Designing a minibinder for a bacterial NifU domain

How does a small protein grip a surface where greasy side chains, small hydroxyl groups and charges of both signs lie close together? It has to bury the hydrocarbon without stranding polar groups away from water. That is the problem posed by this mostly helical site on a bacterial nitrogen-fixing NifU domain protein.

The target sequence: MREQVEKALDTVRPILQADGGYVELVNILPSGIVQVRMSGACKGCPMAQMTLKSSIERAVKKMVPGIKAVEAV

The starting binder, 94 residues long: PKKRAILVFIEDKDISKKELEAIRKAVKKASDKALKKQGIDPKDVEVVVTNDDDKYDAAIPKYAGRKARLIAISKAMLLSLLKEGEFHHLVHFN

In silico complex, binder last:
């Protein structure tokens, strides 16, 4: 499961890294929640953080069956 | 390919082609205004608005190594942001 999640994150990393951003896998909880540390959106912009997180979540859920959600830590 | 991209995925599947085009035009208008305020020429930015998974996923690798904003959002929230003049928060480039 961890390897599949890393593959999913790799689909968006080249775009994030081009703007100095990143996404890092922190943990996968037994509940199916993936915890990530990320940047690449405007700091102090809660909606921008949420829509970036949602985009990452979409990629992970599409590629990795059994994942329920992604949360930023 | 253009220098930058704004890639918007609308999480709702039940959107007519007519409504999707109206949303696309509204997003383009709001993004162009925000880009100009940032000193970015809108001609250098590709704006993609779709609810099609395959179209969105095909766009992502085109901008590997280029600055882009990845935005996954519900139709209701997107329309709310456009109505309230808040969309520019999503397209700020560093």
């Amino acid at each position: 499961m961890r390897e599949q999640v890393e593959k999913a994150l790799d689909t968006v990393r080249p775009i994030l890294q081009a703007d100095g951003g990143y996404v890092e896998l922190v943990n996968i909880l037994p509940s199916g929640i993936v915890q990530v540390r990320m940047s690449g959106a405007c700091k102090g912009c809660p909606m921008a953080q949420m829509t970036l997180k949602s985009s990452i979540e979409r990629a992970v859920k599409k590629m990795v069956p059994g994942i329920k959600a992604v949360e930023a830590v | 390919p253009k220098k930058r991209a704004i890639l918007v995925f609308i999480e709702d599947k039940d959107i007519s082609k007519k409504e999707l085009e109206a949303i696309r035009k509204a997003v383009k208008k709001a993004s162009d205004k925000a880009l100009k305020k940032q000193g970015i020429d809108p001609k250098d930015v590709e704006v993609v608005v779709t609810n099609d998974d395959d179209k969105y996923d095909a766009a992502i690798p085109k901008y590997a190594g280029r600055k882009a904003r990845l935005i996954a959002i519900s139709k209701a929230m997107l329309l709310s942001l456009l109505k309230e003049g808040e969309f520019h928060h999503l397209v700020h480039f560093n």

All structures and binding effects here are computed predictions, and none comes from an experiment. Each step makes one or more swaps in the running best and is judged against it. Target residues are labelled as such, and all others belong to the binder.

Step 1. What does A5->G do at a strand 1 position that has no lasting contact with the target? Result: The swap is predicted to stabilize the complex and is kept. G5 makes no lasting contact either, so the interface does not explain the gain.

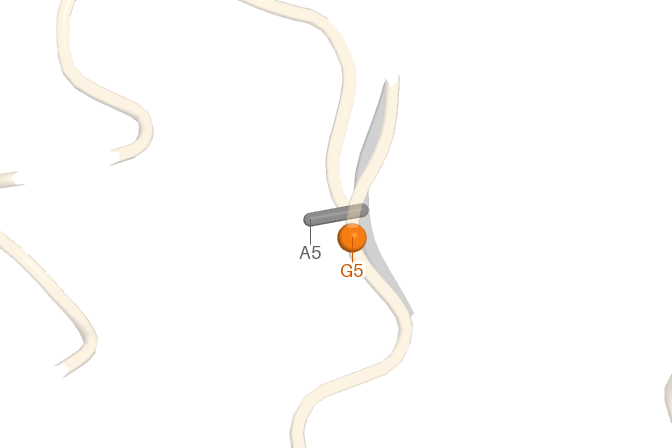
A5->G, with no target residue near enough to draw; close-ups show old side chains in gray, new ones in orange and target residues in blue. Dashes in these pictures mark polar contacts in a single prediction; the discussion ignores those that don't recur across predictions.

Step 2. Y63 in helix 2 rests on target I15, loop residue G65 grazes target P14 and A18, and L70 in strand 3 sits against target V12 and I15. How does Y63->L/G65->L/L70->Q fare? Result: It is predicted to destabilize the complex greatly, and no reliable binding arrangement emerges. Polar glutamine facing a greasy patch is a plausible cause, though the other swaps may contribute.

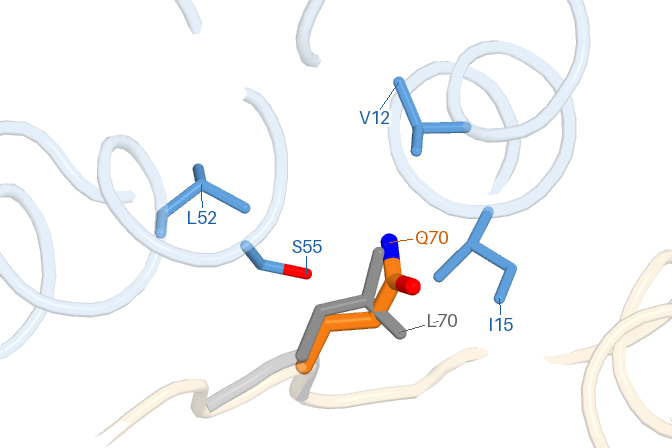
L70->Q with target V12, I15, L52 and S55.

Step 3. Loop residue R66 brushes target I15 and A18. What happens with R66->F? Result: The prediction is a less stable complex. The ring makes the same faint contacts. I60 gains packing on target I15, but A72 loses its backbone hydrogen bond with target T51, and H92 leaves target C42. Phenylalanine probably finds too little burial here.

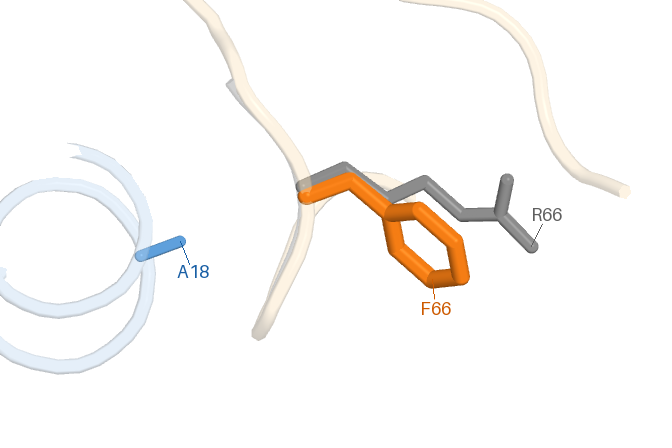
R66->F beside target A18.

Step 4. A72 in strand 3 lies against target S54 and S55 and shares a backbone hydrogen bond with target T51, while P61 in helix 2 and E86 in helix 4 have no steady contacts. What comes of P61->A/A72->V/E86->K? Result: The trio is predicted to stabilize the complex and joins the running best. V72 keeps the serine contacts without the hydrogen bond, I60 replaces Y63 in packing on target I15, and H92 leaves target C42. Valine suits strands and alanine suits helices, but no single swap can take the credit.

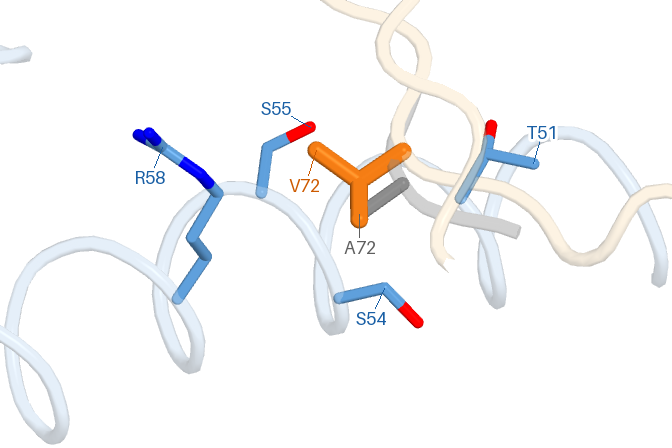
A72->V with target T51, S54, S55 and R58.

Step 5. In strand 3, R69 forms a salt bridge with target D19 and I71 leans on target T51, while H89 in helix 4 skims target C45 and A48. What does R69->H/I71->S/H89->F do? Result: Strong destabilization is predicted. H69 loses the salt bridge, and L70 loses a backbone hydrogen bond to target S55. New contacts, including a hydrogen bond from S71 to target T51 and F89 against target M47, apparently cannot compensate.

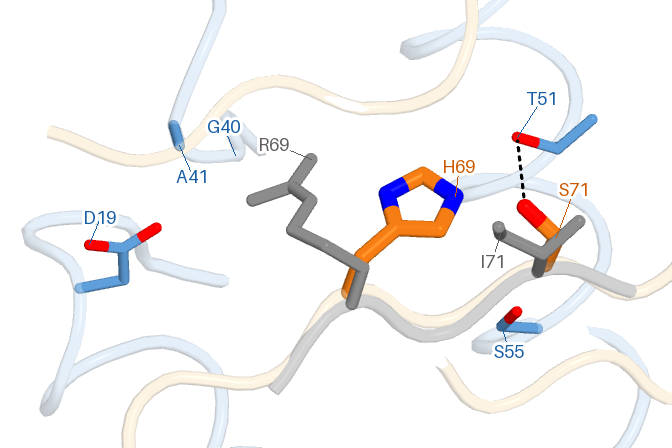
R69->H/I71->S with target D19, G40, A41, T51 and S55.

Step 6. In strand 1, L7 just reaches target I15 and F9 lies against target R58. How does L7->M/F9->E turn out? Result: The pair is predicted to destabilize the complex severely, leaving the binder's placement uncertain. Glutamate could pair with arginine in principle, but this position may need a ring's broad surface. The methionine's share is unknown.

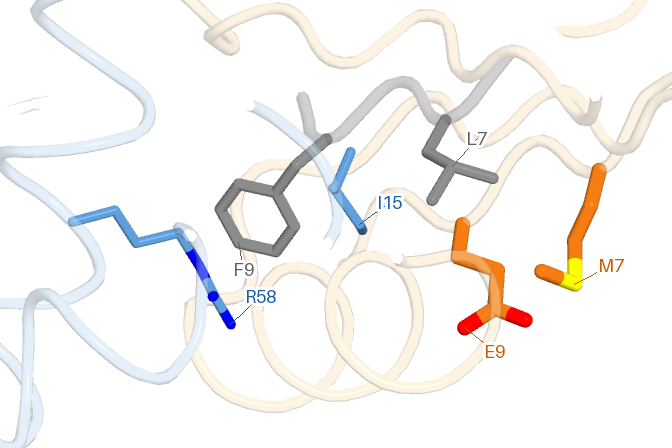
L7->M/F9->E laid onto the earlier design's pose, with target I15 and R58.

Step 7. L90 in helix 4 nestles against target M47, A48 and T51. What follows from L90->S? Result: The modelled complex is destabilized. S90 only grazes target M47, although N94 gains a hydrogen bond to the backbone of target A41. Serine is probably too short to cover this largely nonpolar patch.

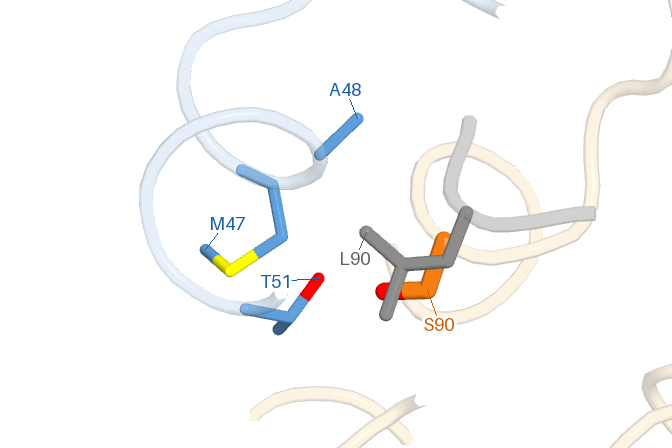
L90->S with target M47, A48 and T51.

Step 8. V72 rests on target S54 and S55. What is the effect of V72->H? Result: It is predicted to destabilize the complex sharply. Histidine reaches target R58 and adds hydrogen bonds with target S54 and S55, while L70 loses its backbone bond to the latter. The larger, more polar ring may unsettle the strand despite its added contacts.

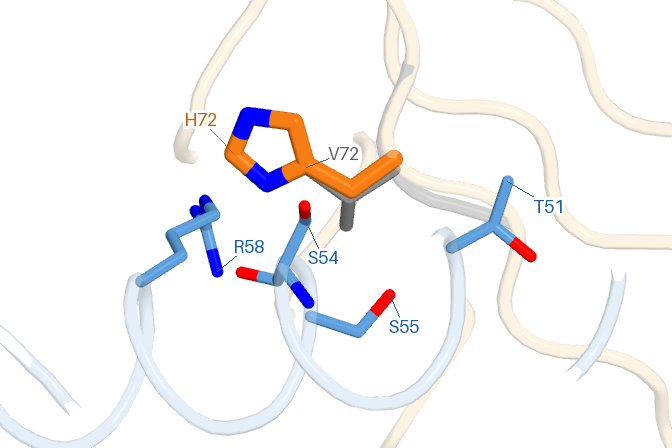
V72->H with target T51, S54, S55 and R58.

Step 9. K17 in helix 1 and E46 in strand 2 have no steady target partners, whereas V72 meets target S54 and S55. What about K17->E/E46->D/V72->S? Result: The computed complex becomes less stable. S72 recovers the backbone bond with target T51, and gains elsewhere include a salt bridge from D54 to target K62, but L70 again loses its bond to target S55. Valine's nonpolar bulk may be missed, though the other swaps cannot be ruled out.

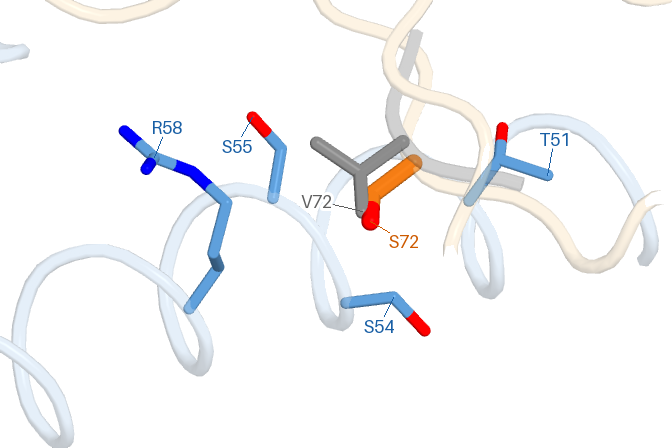
V72->S with target T51, S54, S55 and R58.

Step 10. With F9 on target R58 and V72 on target S54 and S55, what does F9->R/V72->Q bring? Result: A large destabilization is predicted. R9 puts a positive charge beside target R58, which likely repels it. Q72 forms hydrogen bonds with target T51 and S54, but Y56 loses its packing on target R58, as does L90 on target T51. Either swap could be costly.

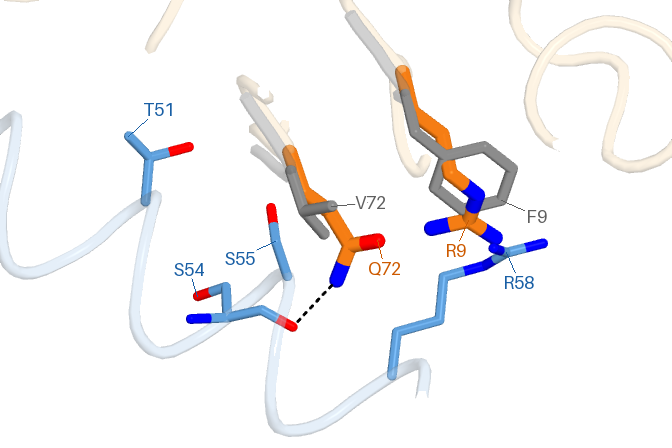
F9->R/V72->Q with target T51, S54, S55 and R58.

Step 11. How do the same two positions, facing target R58, S54 and S55, respond to F9->D/V72->T? Result: These swaps are predicted to destabilize the complex heavily, with no dependable bound structure. Threonine nearly matches valine's shape, which casts suspicion on the lost ring, although its hydroxyl could also matter.

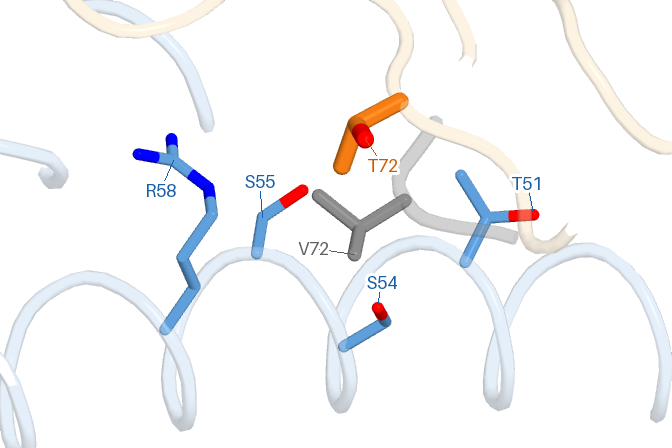
V72->T with target T51, S54, S55 and R58.

Step 12. Y63 in helix 2 now only brushes target I15. What does Y63->A change? Result: The swap is predicted to destabilize the complex. A63 actually settles against target I15, so the contacts do not account for the loss. Tyrosine may help support the binder's own fold.

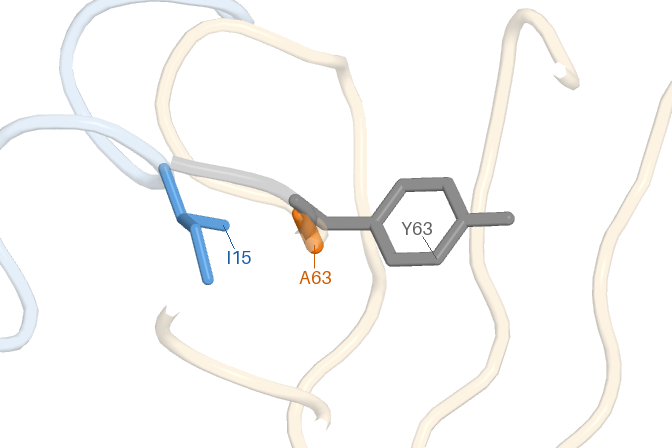
Y63->A beside target I15.

Step 13. L90 covers target M47, A48 and T51. How does L90->A compare? Result: Predicted stability falls. Like serine, alanine keeps only a glancing contact with target M47. Since polar and nonpolar short side chains both do worse, reach seems to matter here.

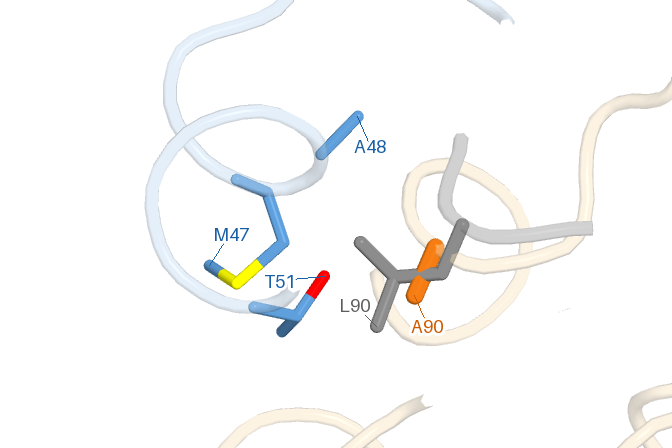
L90->A with target M47, A48 and T51.

Step 14. Y56 in helix 2 presses against target R58. What happens when Y56->F removes its hydroxyl? Result: Predicted stability is essentially unchanged, and the running best keeps tyrosine. F56 holds the same contact, suggesting that the ring does the work. Additions elsewhere, such as A68 against target I15, bring no clear benefit.

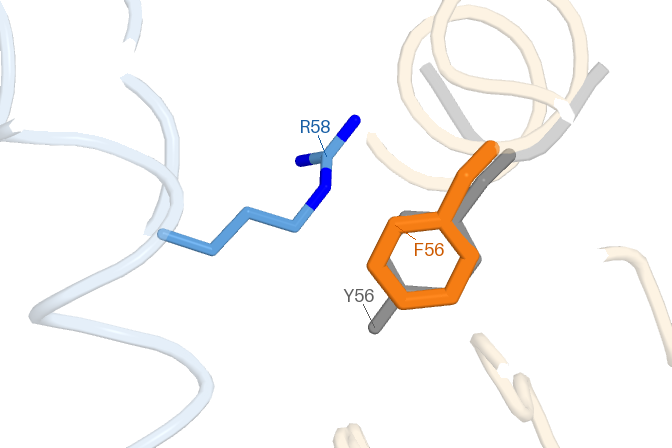
Y56->F beside target R58.

Step 15. Loop residue D53 forms a salt bridge with target R58, D57 in helix 2 pairs with target R58 and K62, and G65 skims target P14, I15 and A18. Where does D53->N/D57->V/G65->M lead? Result: It is predicted to destabilize the complex greatly, and the binder cannot be placed reliably. Removing both acids from a positive patch is a likely cause, though the loop may also need glycine's flexibility.

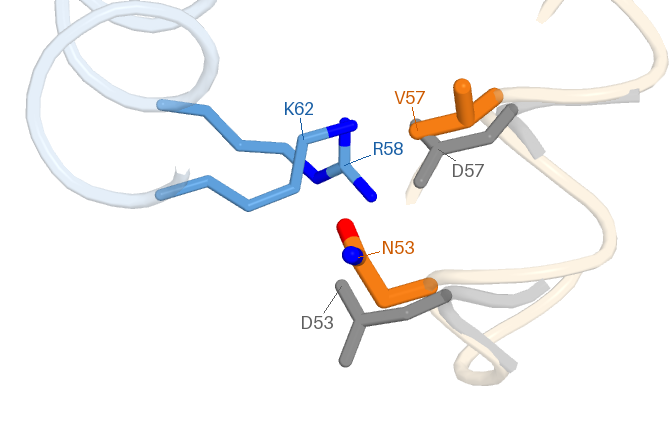
D53->N/D57->V laid onto the earlier design's pose, with target R58 and K62.

Step 16. K37 in helix 1 has no lasting target contact, and H89 lightly touches target C45 and A48. What does K37->A/H89->E do? Result: The pair is predicted to stabilize the complex and is carried forward. E89 makes the same light contacts and A37 makes no steady ones, leaving the gain unexplained.

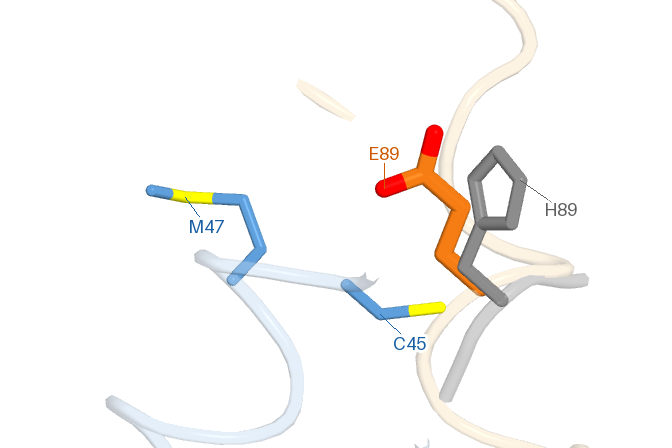
H89->E with target C45 and M47.

Step 17. R69 pairs with target D19 and donates a hydrogen bond to the backbone of target G40. How does R69->K fare? Result: A more stable complex is predicted, and lysine enters the running best. It keeps both interactions, while K67 gives up its own salt bridge to target D19. The slimmer amine may fit better, though the contacts show no obvious gain.

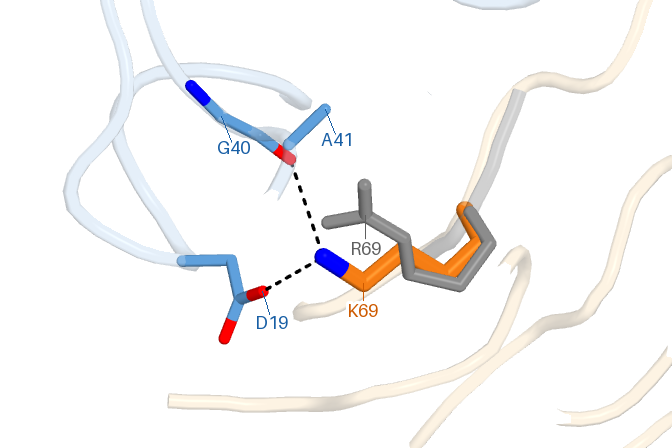
R69->K with target D19, G40 and A41.

Step 18. Loop residue K67 lies against target D19, E89 now against target C45, and L90 against target M47, A48 and T51. What comes of K67->M/E89->R/L90->I? Result: Together they are predicted to destabilize the complex. M67 and R89 make only faint contacts, I90 misses target A48, and K69 loses its bond to target G40. Several small losses may add up.

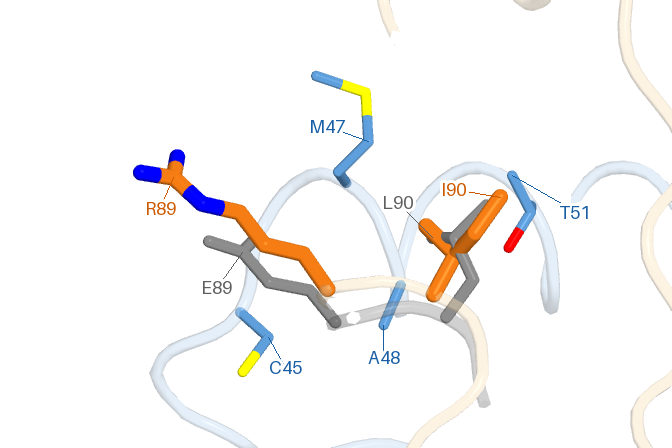
E89->R/L90->I with target C45, M47, A48 and T51.

Step 19. L70 sits on target V12 and I15, and loop residue H92 grazes target D19. What is the effect of L70->F/H92->Y? Result: The modelled complex is strongly destabilized. F70 extends its packing to target L16 and S55, and Y92 stays peripheral. K67 loses its packing on target D19 and K69 its bond to target G40, so the bulkier F70 may displace the strand, though its effect is not isolated.

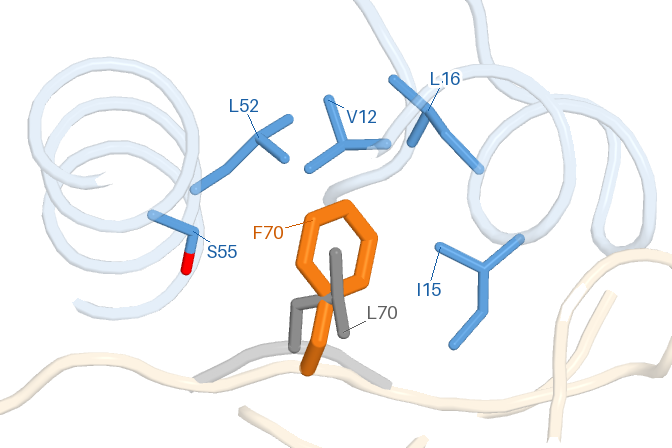
L70->F with target V12, I15, L16, L52 and S55.

The overall best is the design from step 17, predicted to form a far more stable complex than the starting binder, with a confidently modelled interface. It carries A5->G/K37->A/P61->A/R69->K/A72->V/E86->K/H89->E.

Its sequence: PKKRGILVFIEDKDISKKELEAIRKAVKKASDKALKAQGIDPKDVEVVVTNDDDKYDAAIAKYAGRKAKLIVISKAMLLSLLKEGKFHELVHFN

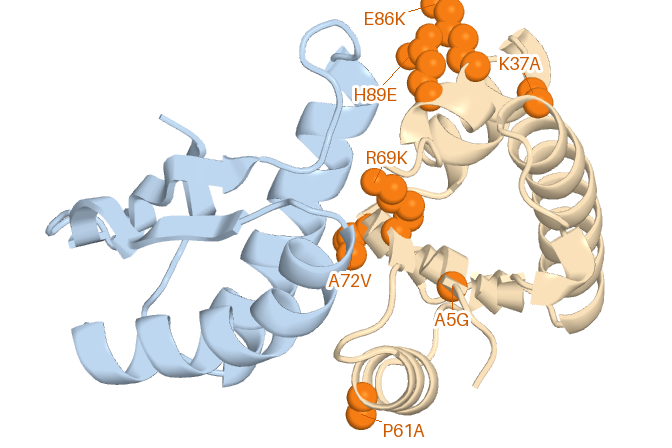
The final complex, with the target in pale blue, the binder in pale orange and side chains that differ from the start as orange spheres.

What does this target want from a binder? The predictions favor a nonpolar strand 3 with moderately sized side chains: leucine at 70 for target V12 and I15, isoleucines at 71 and 73 for target T51, and valine at 72 for target S54, S55 and R58. Beside it, M77 and L81 cover target M47, and position 90 does best with leucine, which spans target M47, A48 and T51.

Around the target's charges, the favored design has a positive residue at 69, preferably lysine, for target D19. Acids at 53 and 57 meet the positive patch of target R58 and K62, and aromatic rings at 9 and 56 lie against that arginine, with either tyrosine or phenylalanine serving at 56.

The predictions argue against shortening 90, and against alanine at 63, phenylalanine at 66 or histidine at 72. Less directly, since these swaps come in groups, they disfavor a charge at 9, a polar or bulkier residue at 70, and neutralizing 53, 57 or 69. Extra hydrogen bonds alone are a poor guide, because several variants gain them and still lose predicted stability.